The starting design was a 122-residue nanobody modelled against an XRE family transcriptional regulator from Ammonifex degensii, of which the sequence below may be one domain. It sat across helices and neighbouring loops, using all three CDRs and part of its framework. Every structure and outcome described here was computed, and none was measured.

Target sequence: MKLTRLKLLRLRRGLTCAEVARKLGYQRTYLSAIENGSVRAGEALRKTLAHFFACGEHELFDESGYARPE

Starting nanobody: QVQLQESGGGLVQAGGSLRLSCAASGRTFGIIMMGWFRQAPGKEREFVAAVLTSSGRTYNADSVKGRFTISRDNAKNTVSLQMNSLKPEDTAVYYCAAFKYDPSTDDVDRYWGQGTQVTVSS

Predicted complex (target, then binder):
Amino acid sequence: MKLTRLKLLRLRRGLTCAEVARKLGYQRTYLSAIENGSVRAGEALRKTLAHFFACGEHELFDESGYARPE
Amino acid sequence: QVQLQESGGGLVQAGGSLRLSCAASGRTFGIIMMGWFRQAPGKEREFVAAVLTSSGRTYNADSVKGRFTISRDNAKNTVSLQMNSLKPEDTAVYYCAAFKYDPSTDDVDRYWGQGTQVTVSS
Repeated sequence: MKLTRLKLLRLRRGLTCAEVARKLGYQRTYLSAIENGSVRAGEALRKTLAHFFACGEHELFDESGYARPE
Repeated sequence: QVQLQESGGGLVQAGGSLRLSCAASGRTFGIIMMGWFRQAPGKEREFVAAVLTSSGRTYNADSVKGRFTISRDNAKNTVSLQMNSLKPEDTAVYYCAAFKYDPSTDDVDRYWGQGTQVTVSS
């Protein structure tokens, strides 16, 4: 399992993936796949997550839209 | 399935030090991060510090940087939190946390200890 910056930010908030998915209106399995770097995040989701975690999109995602490794 | 036991809490004067310890037992294979959160009365539980099991990299909340140091015993699933220069605002119940990867769900499960009280008198 690959630890990404996004996953680390969630874990540091003490939040489960289900809690974040519920708050943002996404499926848990989809958010988990994004967070693990298995699935590309589209522009809307990248902006939503950057806003939720109060950081820049480039801190979380590479230029292709995949979650950056820690 | 993972049990966490904190120790080392207590009463200390402002400016003093305490060292917390946490031991993980049970089905500990797959723990990827261990750390500490704290909860003061009337406040939400907040992140304090964490250490990654793979790299040993540590993270601290801004409010404790320079004062608290987390460390991990690589041979055991035990983490310690050295708390120096304690302030009354550090008063809280401190909870050990473990984060364990579950391949059946491709997700990370979160486990809490029972908490240990830290009280810093002025």

Residues are numbered sequentially along each chain, not by an antibody scheme. The binder's M33, F99 and V108 gathered around target L11, with V108 also reaching target K7. Binder I32 and Y101 lay against target M1, while L52 and Y59 covered target L3 and L8, respectively. Framework residues F37 and F47 met target R12, and F37 also touched target G14.

Polar contacts completed the site. Binder R57 formed a salt bridge and Y59 a hydrogen bond with target E70. In CDR3, D106 hydrogen-bonded to target S32 and N36, D107 paired with target R10 and R28, and R110 paired with target E19.

## Variant 1: T105V

T105V performed about as well as the starting design in silico and was not kept. Threonine and valine at this CDR3 position both only grazed target R28. The two are similar in shape, and the hydroxyl that distinguishes threonine apparently contributed little.

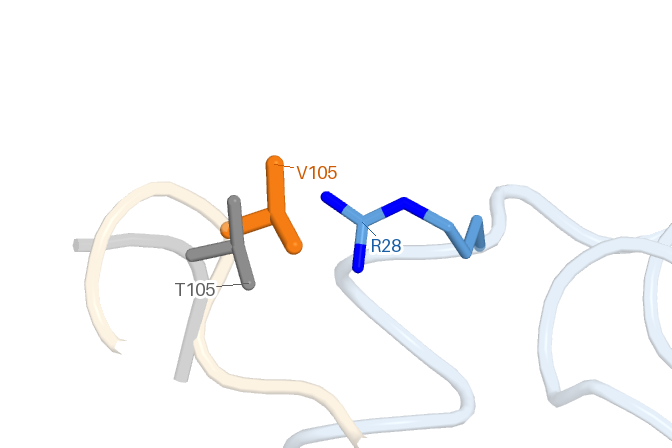
T105V beside target R28, with the old side chain in gray, the new one in orange and the target in blue. Dashes in these pictures mark polar contacts in a single prediction; the description keeps to bonds found in a majority of the models.

## Variant 2: L52F/Y59R/T105S

L52F/Y59R/T105S was predicted to impair binding severely and was discarded. The variant could not be placed reliably on the target, so its contacts are unknown. In CDR2, L52 had rested on target L3, and Y59 had joined target L8 and E70. A bulkier residue at 52 or a charge in place of the ring at 59 could have disturbed that patch, but neither effect can be separated from the CDR3 edit.

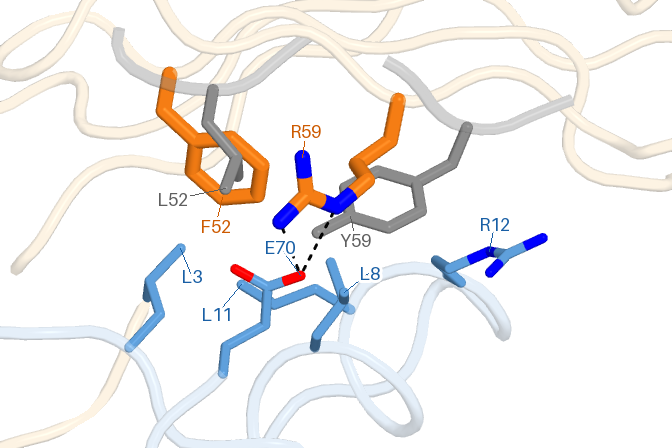
Y59R and L52F with target L3, L8, L11, R12 and E70.

## Variant 3: R110I

R110I outperformed the starting design in silico and became the best design so far. The CDR3 arginine had hydrogen-bonded to the backbone of target G14, leaned on T16 and formed a salt bridge with E19. Isoleucine gave these up and settled against target G14 and L15. A compact nonpolar group may suit this loop better, since exposed salt bridges often gain little once the costs of shedding water and fixing a flexible side chain are paid.

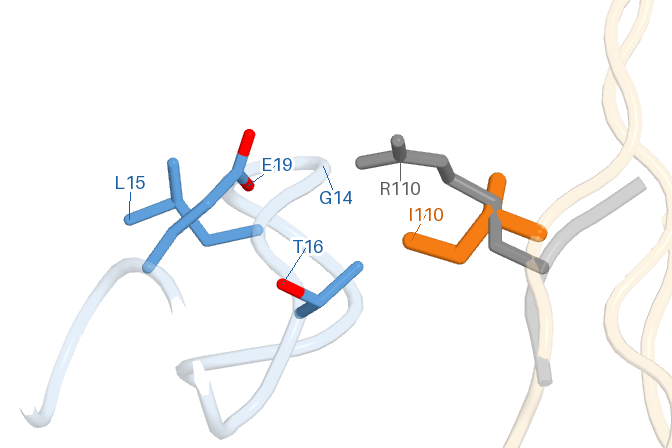
R110I with target G14, L15, T16 and E19.

## Variant 4: Y101W

Y101W left predicted binding essentially unchanged, and the best design so far stayed as it was. Either aromatic side chain at this CDR3 position lay against target M1, and the larger indole found no new partner.

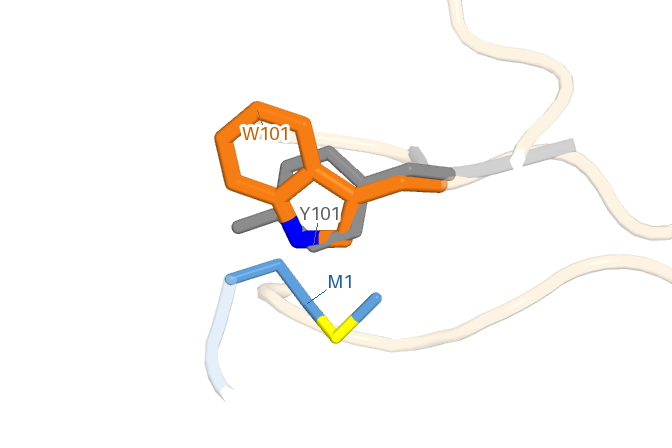
Y101W next to target M1.

## Variant 5: G30R/Y101W/D107E

G30R/Y101W/D107E was predicted to improve binding, and all three edits were carried forward. Position 30 in CDR1 had no lasting target contact before or after, and W101 still met target M1. In the preceding design, D107 had paired with target R10 but sat near the like charge of target E35. The longer E107 instead lay along target R28 and formed a salt bridge with it, while binder I110 gained contact with target T16.

Relief of charge repulsion is a plausible explanation, especially as Y101W alone had been neutral. However, neither D107E nor G30R was tested separately.

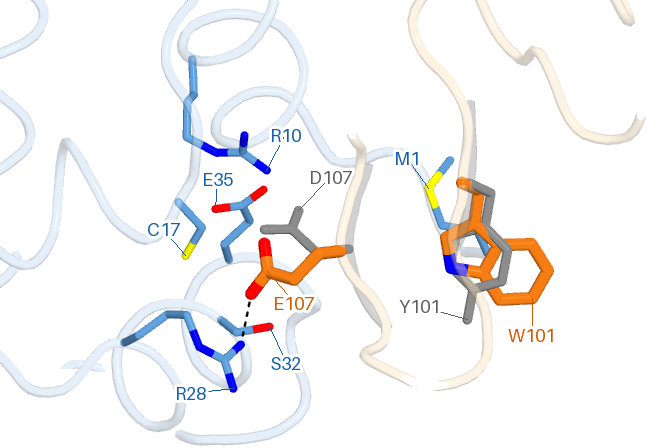
D107E and Y101W with target M1, R10, C17, R28, S32 and E35.

## Variant 6: V108I

V108I was roughly level with the best design so far in silico and was not adopted. Isoleucine preserved this CDR3 position's contact with target L11 and extended to K7. There seemed to be room for an extra carbon, but no clear reward for it.

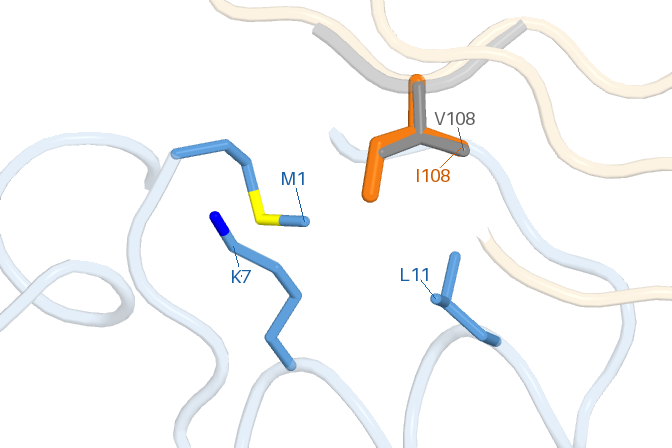
V108I among target M1, K7 and L11.

## Variant 7: V108Y

V108Y underperformed by a wide margin in silico, so valine stayed. Tyrosine reached target K7 and L11, just as isoleucine had, but binder I110 lost contact with target L15. The large ring may have shifted the neighbouring part of CDR3, a reminder that touching the same residues does not ensure an equally good fit.

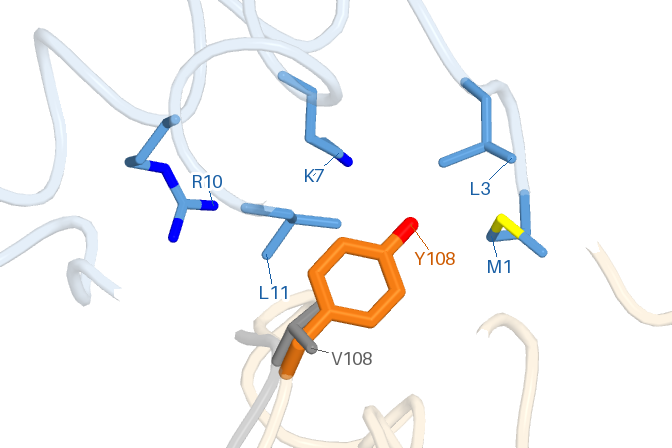
V108Y with target M1, L3, K7, R10 and L11.

## Variant 8: I110Y

I110Y was predicted to impair binding greatly and was dropped. Isoleucine had covered target G14, L15 and T16, whereas tyrosine lay against L11 and G14 and hydrogen-bonded to the L15 backbone. The binder's framework residue W112 also parted from target G14. The new hydrogen bond apparently could not compensate for a poorer fit along the loop.

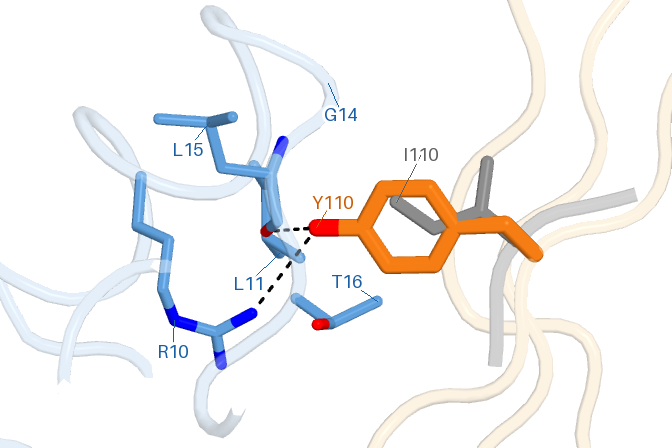
I110Y with target R10, L11, G14, L15 and T16.

## Variant 9: M33E/L52I/F99D

With M33E/L52I/F99D, the design underperformed drastically in silico, and none of the edits was kept. No dependable binding arrangement emerged. M33 in CDR1 and F99 in CDR3 had both covered target L11, and L52 had met target L3. Placing carboxylates against a leucine was probably costly, because it offers nothing to replace their surrounding water, although the individual edits were not isolated.

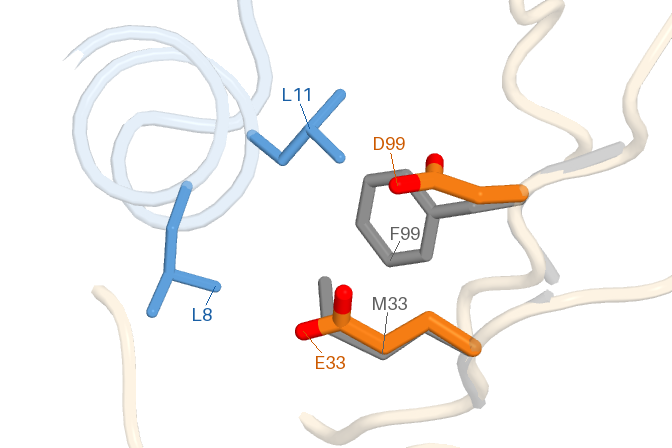
M33E and F99D near target L8 and L11, with the variant superimposed on the earlier design's pose.

## Variant 10: M33N

The single edit M33N was predicted to impair binding sharply, and methionine was retained. Again the nanobody had no trustworthy placement. Asparagine is shorter and much more polar than methionine, which suggests that nonpolar coverage of target L11 from this position helped anchor the complex.

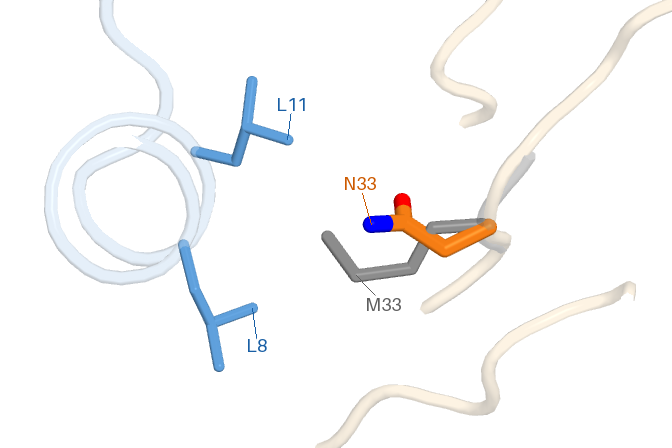
M33N near target L8 and L11, with the variant superimposed on the earlier design's pose.

## Variant 11: M33I/R57K/W101Y

M33I/R57K/W101Y markedly underperformed the best design so far in silico and was set aside. Each position kept its partner: I33 met target L11, K57 in CDR2 paired with target E70, and Y101 touched target M1. The contacts therefore do not explain the large loss. Since tyrosine and tryptophan had earlier been interchangeable at 101, branching at 33 or loss of the guanidinium group at 57 seems the likelier cause.

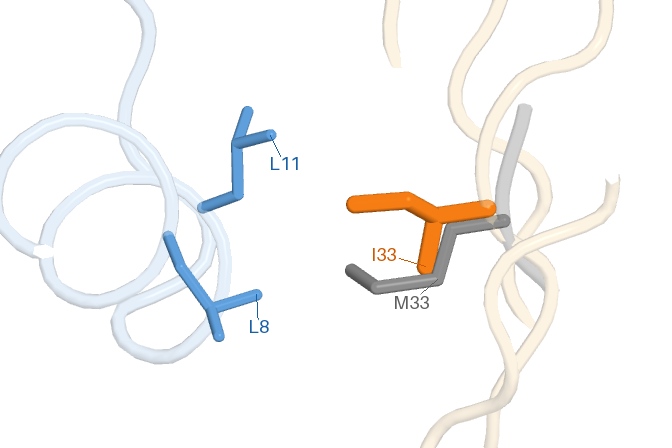
M33I beside target L8 and L11.

## Variant 12: Y59H

Y59H was predicted to impair binding and was not carried forward. Histidine retained the contact with target L8 and the hydrogen bond to E70, but no longer lay against E70 as tyrosine had. Binder R57 picked up such a contact, while I110 lost target T16. The smaller, more polar ring may have filled this site less well.

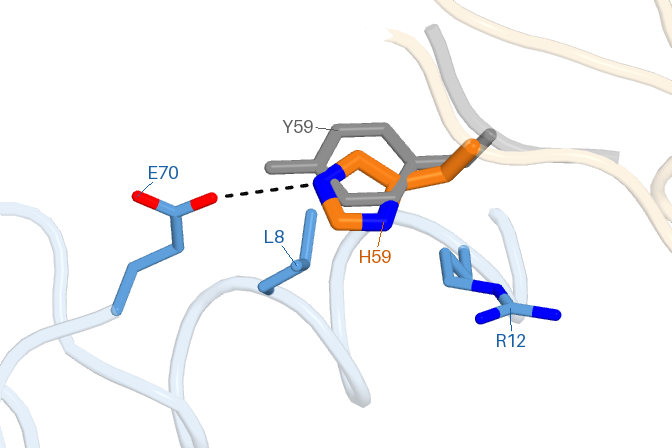
Y59H with target L8, R12 and E70.

## Variant 13: S55T/E107D/I110R

S55T/E107D/I110R, which restored two starting residues, underperformed heavily in silico and was rejected. Position 55 in CDR2 made no persistent target contact in either form. D107 formed salt bridges with target R10 and R28, and the binder's D106 gained a backbone hydrogen bond to target S32. R110 recovered its polar links to target G14 and E19 but lacked isoleucine's contact with L15. The result agreed with variants 3 and 5, and showed that added polar contacts need not improve predicted binding.

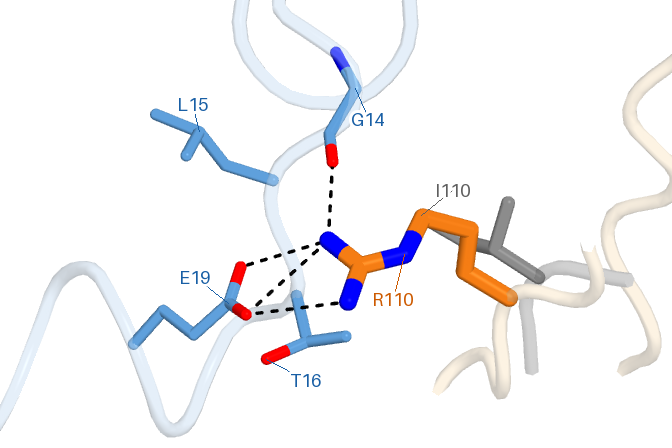
I110R with target G14, L15, T16 and E19.

## Variant 14: M33L/F99Y/D106N

Together, M33L/F99Y/D106N were predicted to impair binding severely, and all were dropped. L33 and Y99 still touched target L11, and the tyrosine added a hydrogen bond to its backbone. However, N106 lost aspartate's hydrogen bond to target N36 and only skimmed the surface, while binder I110 separated from target L15 and T16. CDR3 appeared to have loosened, though no single edit can be blamed.

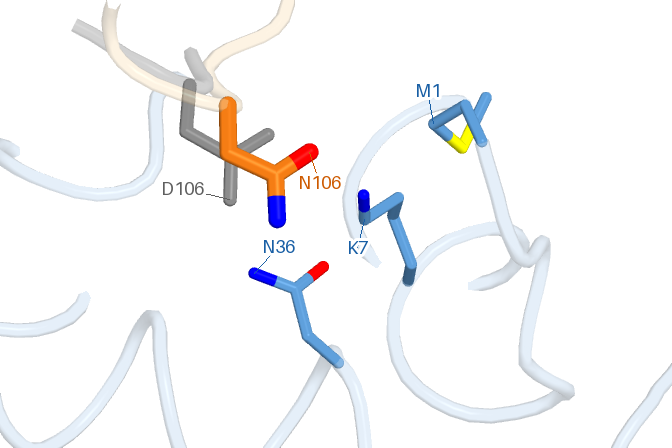
D106N with target M1, K7 and N36.

## Variant 15: I110T

I110T underperformed in silico, leaving isoleucine in place. Threonine made no sustained contact where isoleucine had spanned target G14 to T16, and binder W112 lost target G14 as well. Both side chains are beta-branched, so isoleucine's greater nonpolar surface probably made the difference.

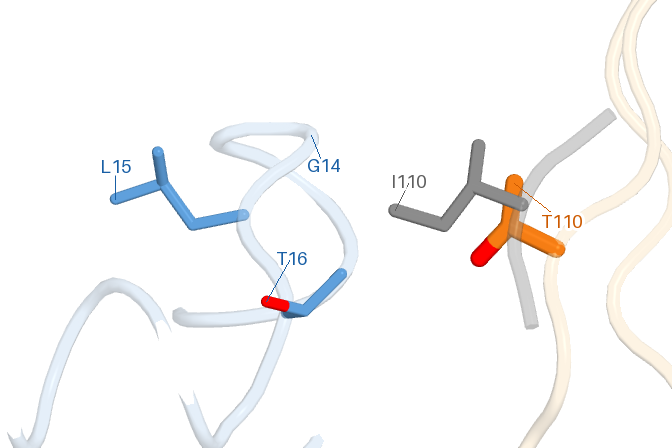
I110T beside target G14, L15 and T16.

## Variant 16: T105I

T105I was predicted to improve binding and joined the best design so far. Where threonine had merely brushed target R28, I105 made a backbone hydrogen bond to it. Binder D106 gained a backbone hydrogen bond to the same arginine and a hydrogen bond to target S32, and E107 switched its salt bridge from target R28 to R10.

Isoleucine's side chain cannot form hydrogen bonds, so the benefit probably came from reseating the loop. Valine had been neutral here, suggesting that the extra carbon mattered or that the edits adopted since then had changed the setting.

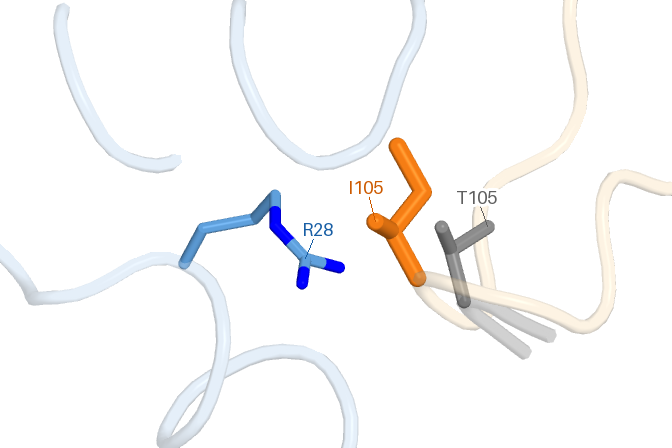
T105I next to target R28.

## Variant 17: E107Y

The E107Y variant underperformed in silico and was not kept. Glutamate had paired with target R10, rested against T16 and C17, and accepted backbone hydrogen bonds from C17 and A18. Tyrosine hydrogen-bonded to target T16 and touched C17 and R28, but binder I105 and D106 lost their bonds to target R28, and D106 its bond to target S32. A carboxylate likely suits this spot because it can satisfy both an arginine and the free backbone amides at the start of a helix.

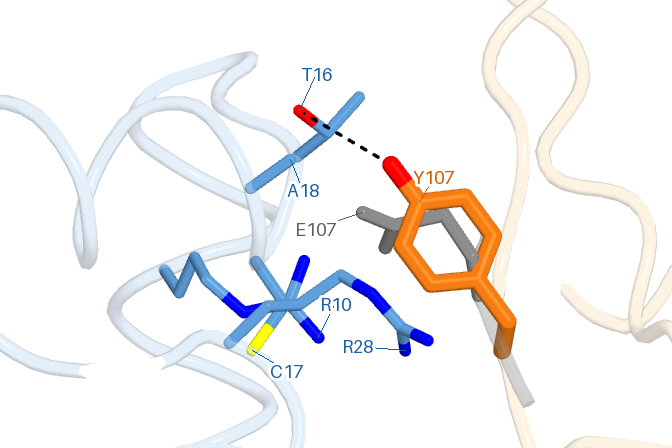
E107Y with target R10, T16, C17, A18 and R28.

## Variant 18: I32L

I32L was predicted to impair binding strongly and was discarded. Leucine kept this CDR1 position's contact with target M1, and binder M33 even gained target L8. Yet the hydrogen bonds that tied binder positions 105 and 106 to the target around R28 and S32 disappeared. Moving a single branch point may have altered how the whole nanobody sat.

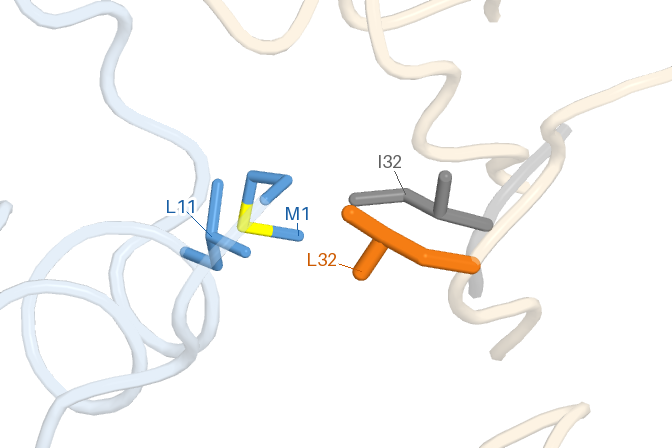
I32L with target M1 and L11.

## Variant 19: I32T

In silico, I32T also underperformed greatly, so isoleucine remained. Threonine still touched target M1, but binder D106 lost its hydrogen bonds to target R28 and S32, and E107 swung from target R10 back to R28. Leucine had preserved hydrophobicity and threonine preserved beta-branching, so the position appeared to need both.

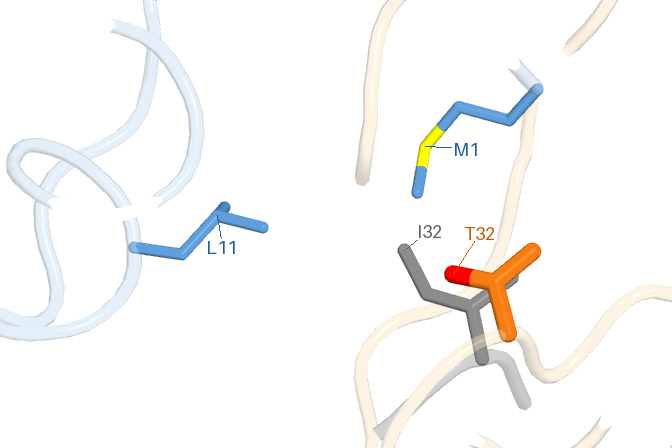
I32T with target M1 and L11.

## The final design

The best design overall was variant 16, carrying G30R/Y101W/T105I/D107E/R110I. It far outperformed the starting design in silico, and its interface was predicted with confidence.

Final nanobody: QVQLQESGGGLVQAGGSLRLSCAASGRTFRIIMMGWFRQAPGKEREFVAAVLTSSGRTYNADSVKGRFTISRDNAKNTVSLQMNSLKPEDTAVYYCAAFKWDPSIDEVDIYWGQGTQVTVSS

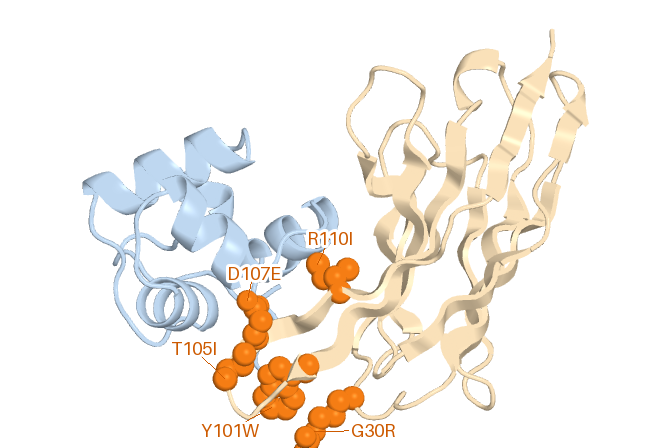
The whole final complex, with the target in pale blue, the binder in pale orange and the side chains that differ from the start as orange spheres.

## What this target wants from a binder

The predictions favored closely fitted nonpolar side chains around target L11 and M1: methionine at binder position 33, phenylalanine at 99, valine or isoleucine at 108, isoleucine at 32, and tyrosine or tryptophan at 101. Along the target's G14 to T16 loop, they preferred isoleucine at 110 to arginine, tyrosine or threonine. Binder F37, F47, L52 and W112 supplied further contacts, although these positions, like 99, were never varied alone.

On the polar side, the favored design presented binder D106 to target S32 and N36, and E107 to target R10 and the backbone of C17 and A18, with I105 apparently helping to seat them. It met target E70 with R57 and Y59.

The predictions argued against short polar or acidic side chains facing target L11, tyrosine at binder positions 107, 108 or 110, and histidine at 59. They also advised caution with seemingly conservative edits in CDR1, where a replacement at 32 could keep its own contact while hydrogen bonds were lost in CDR3.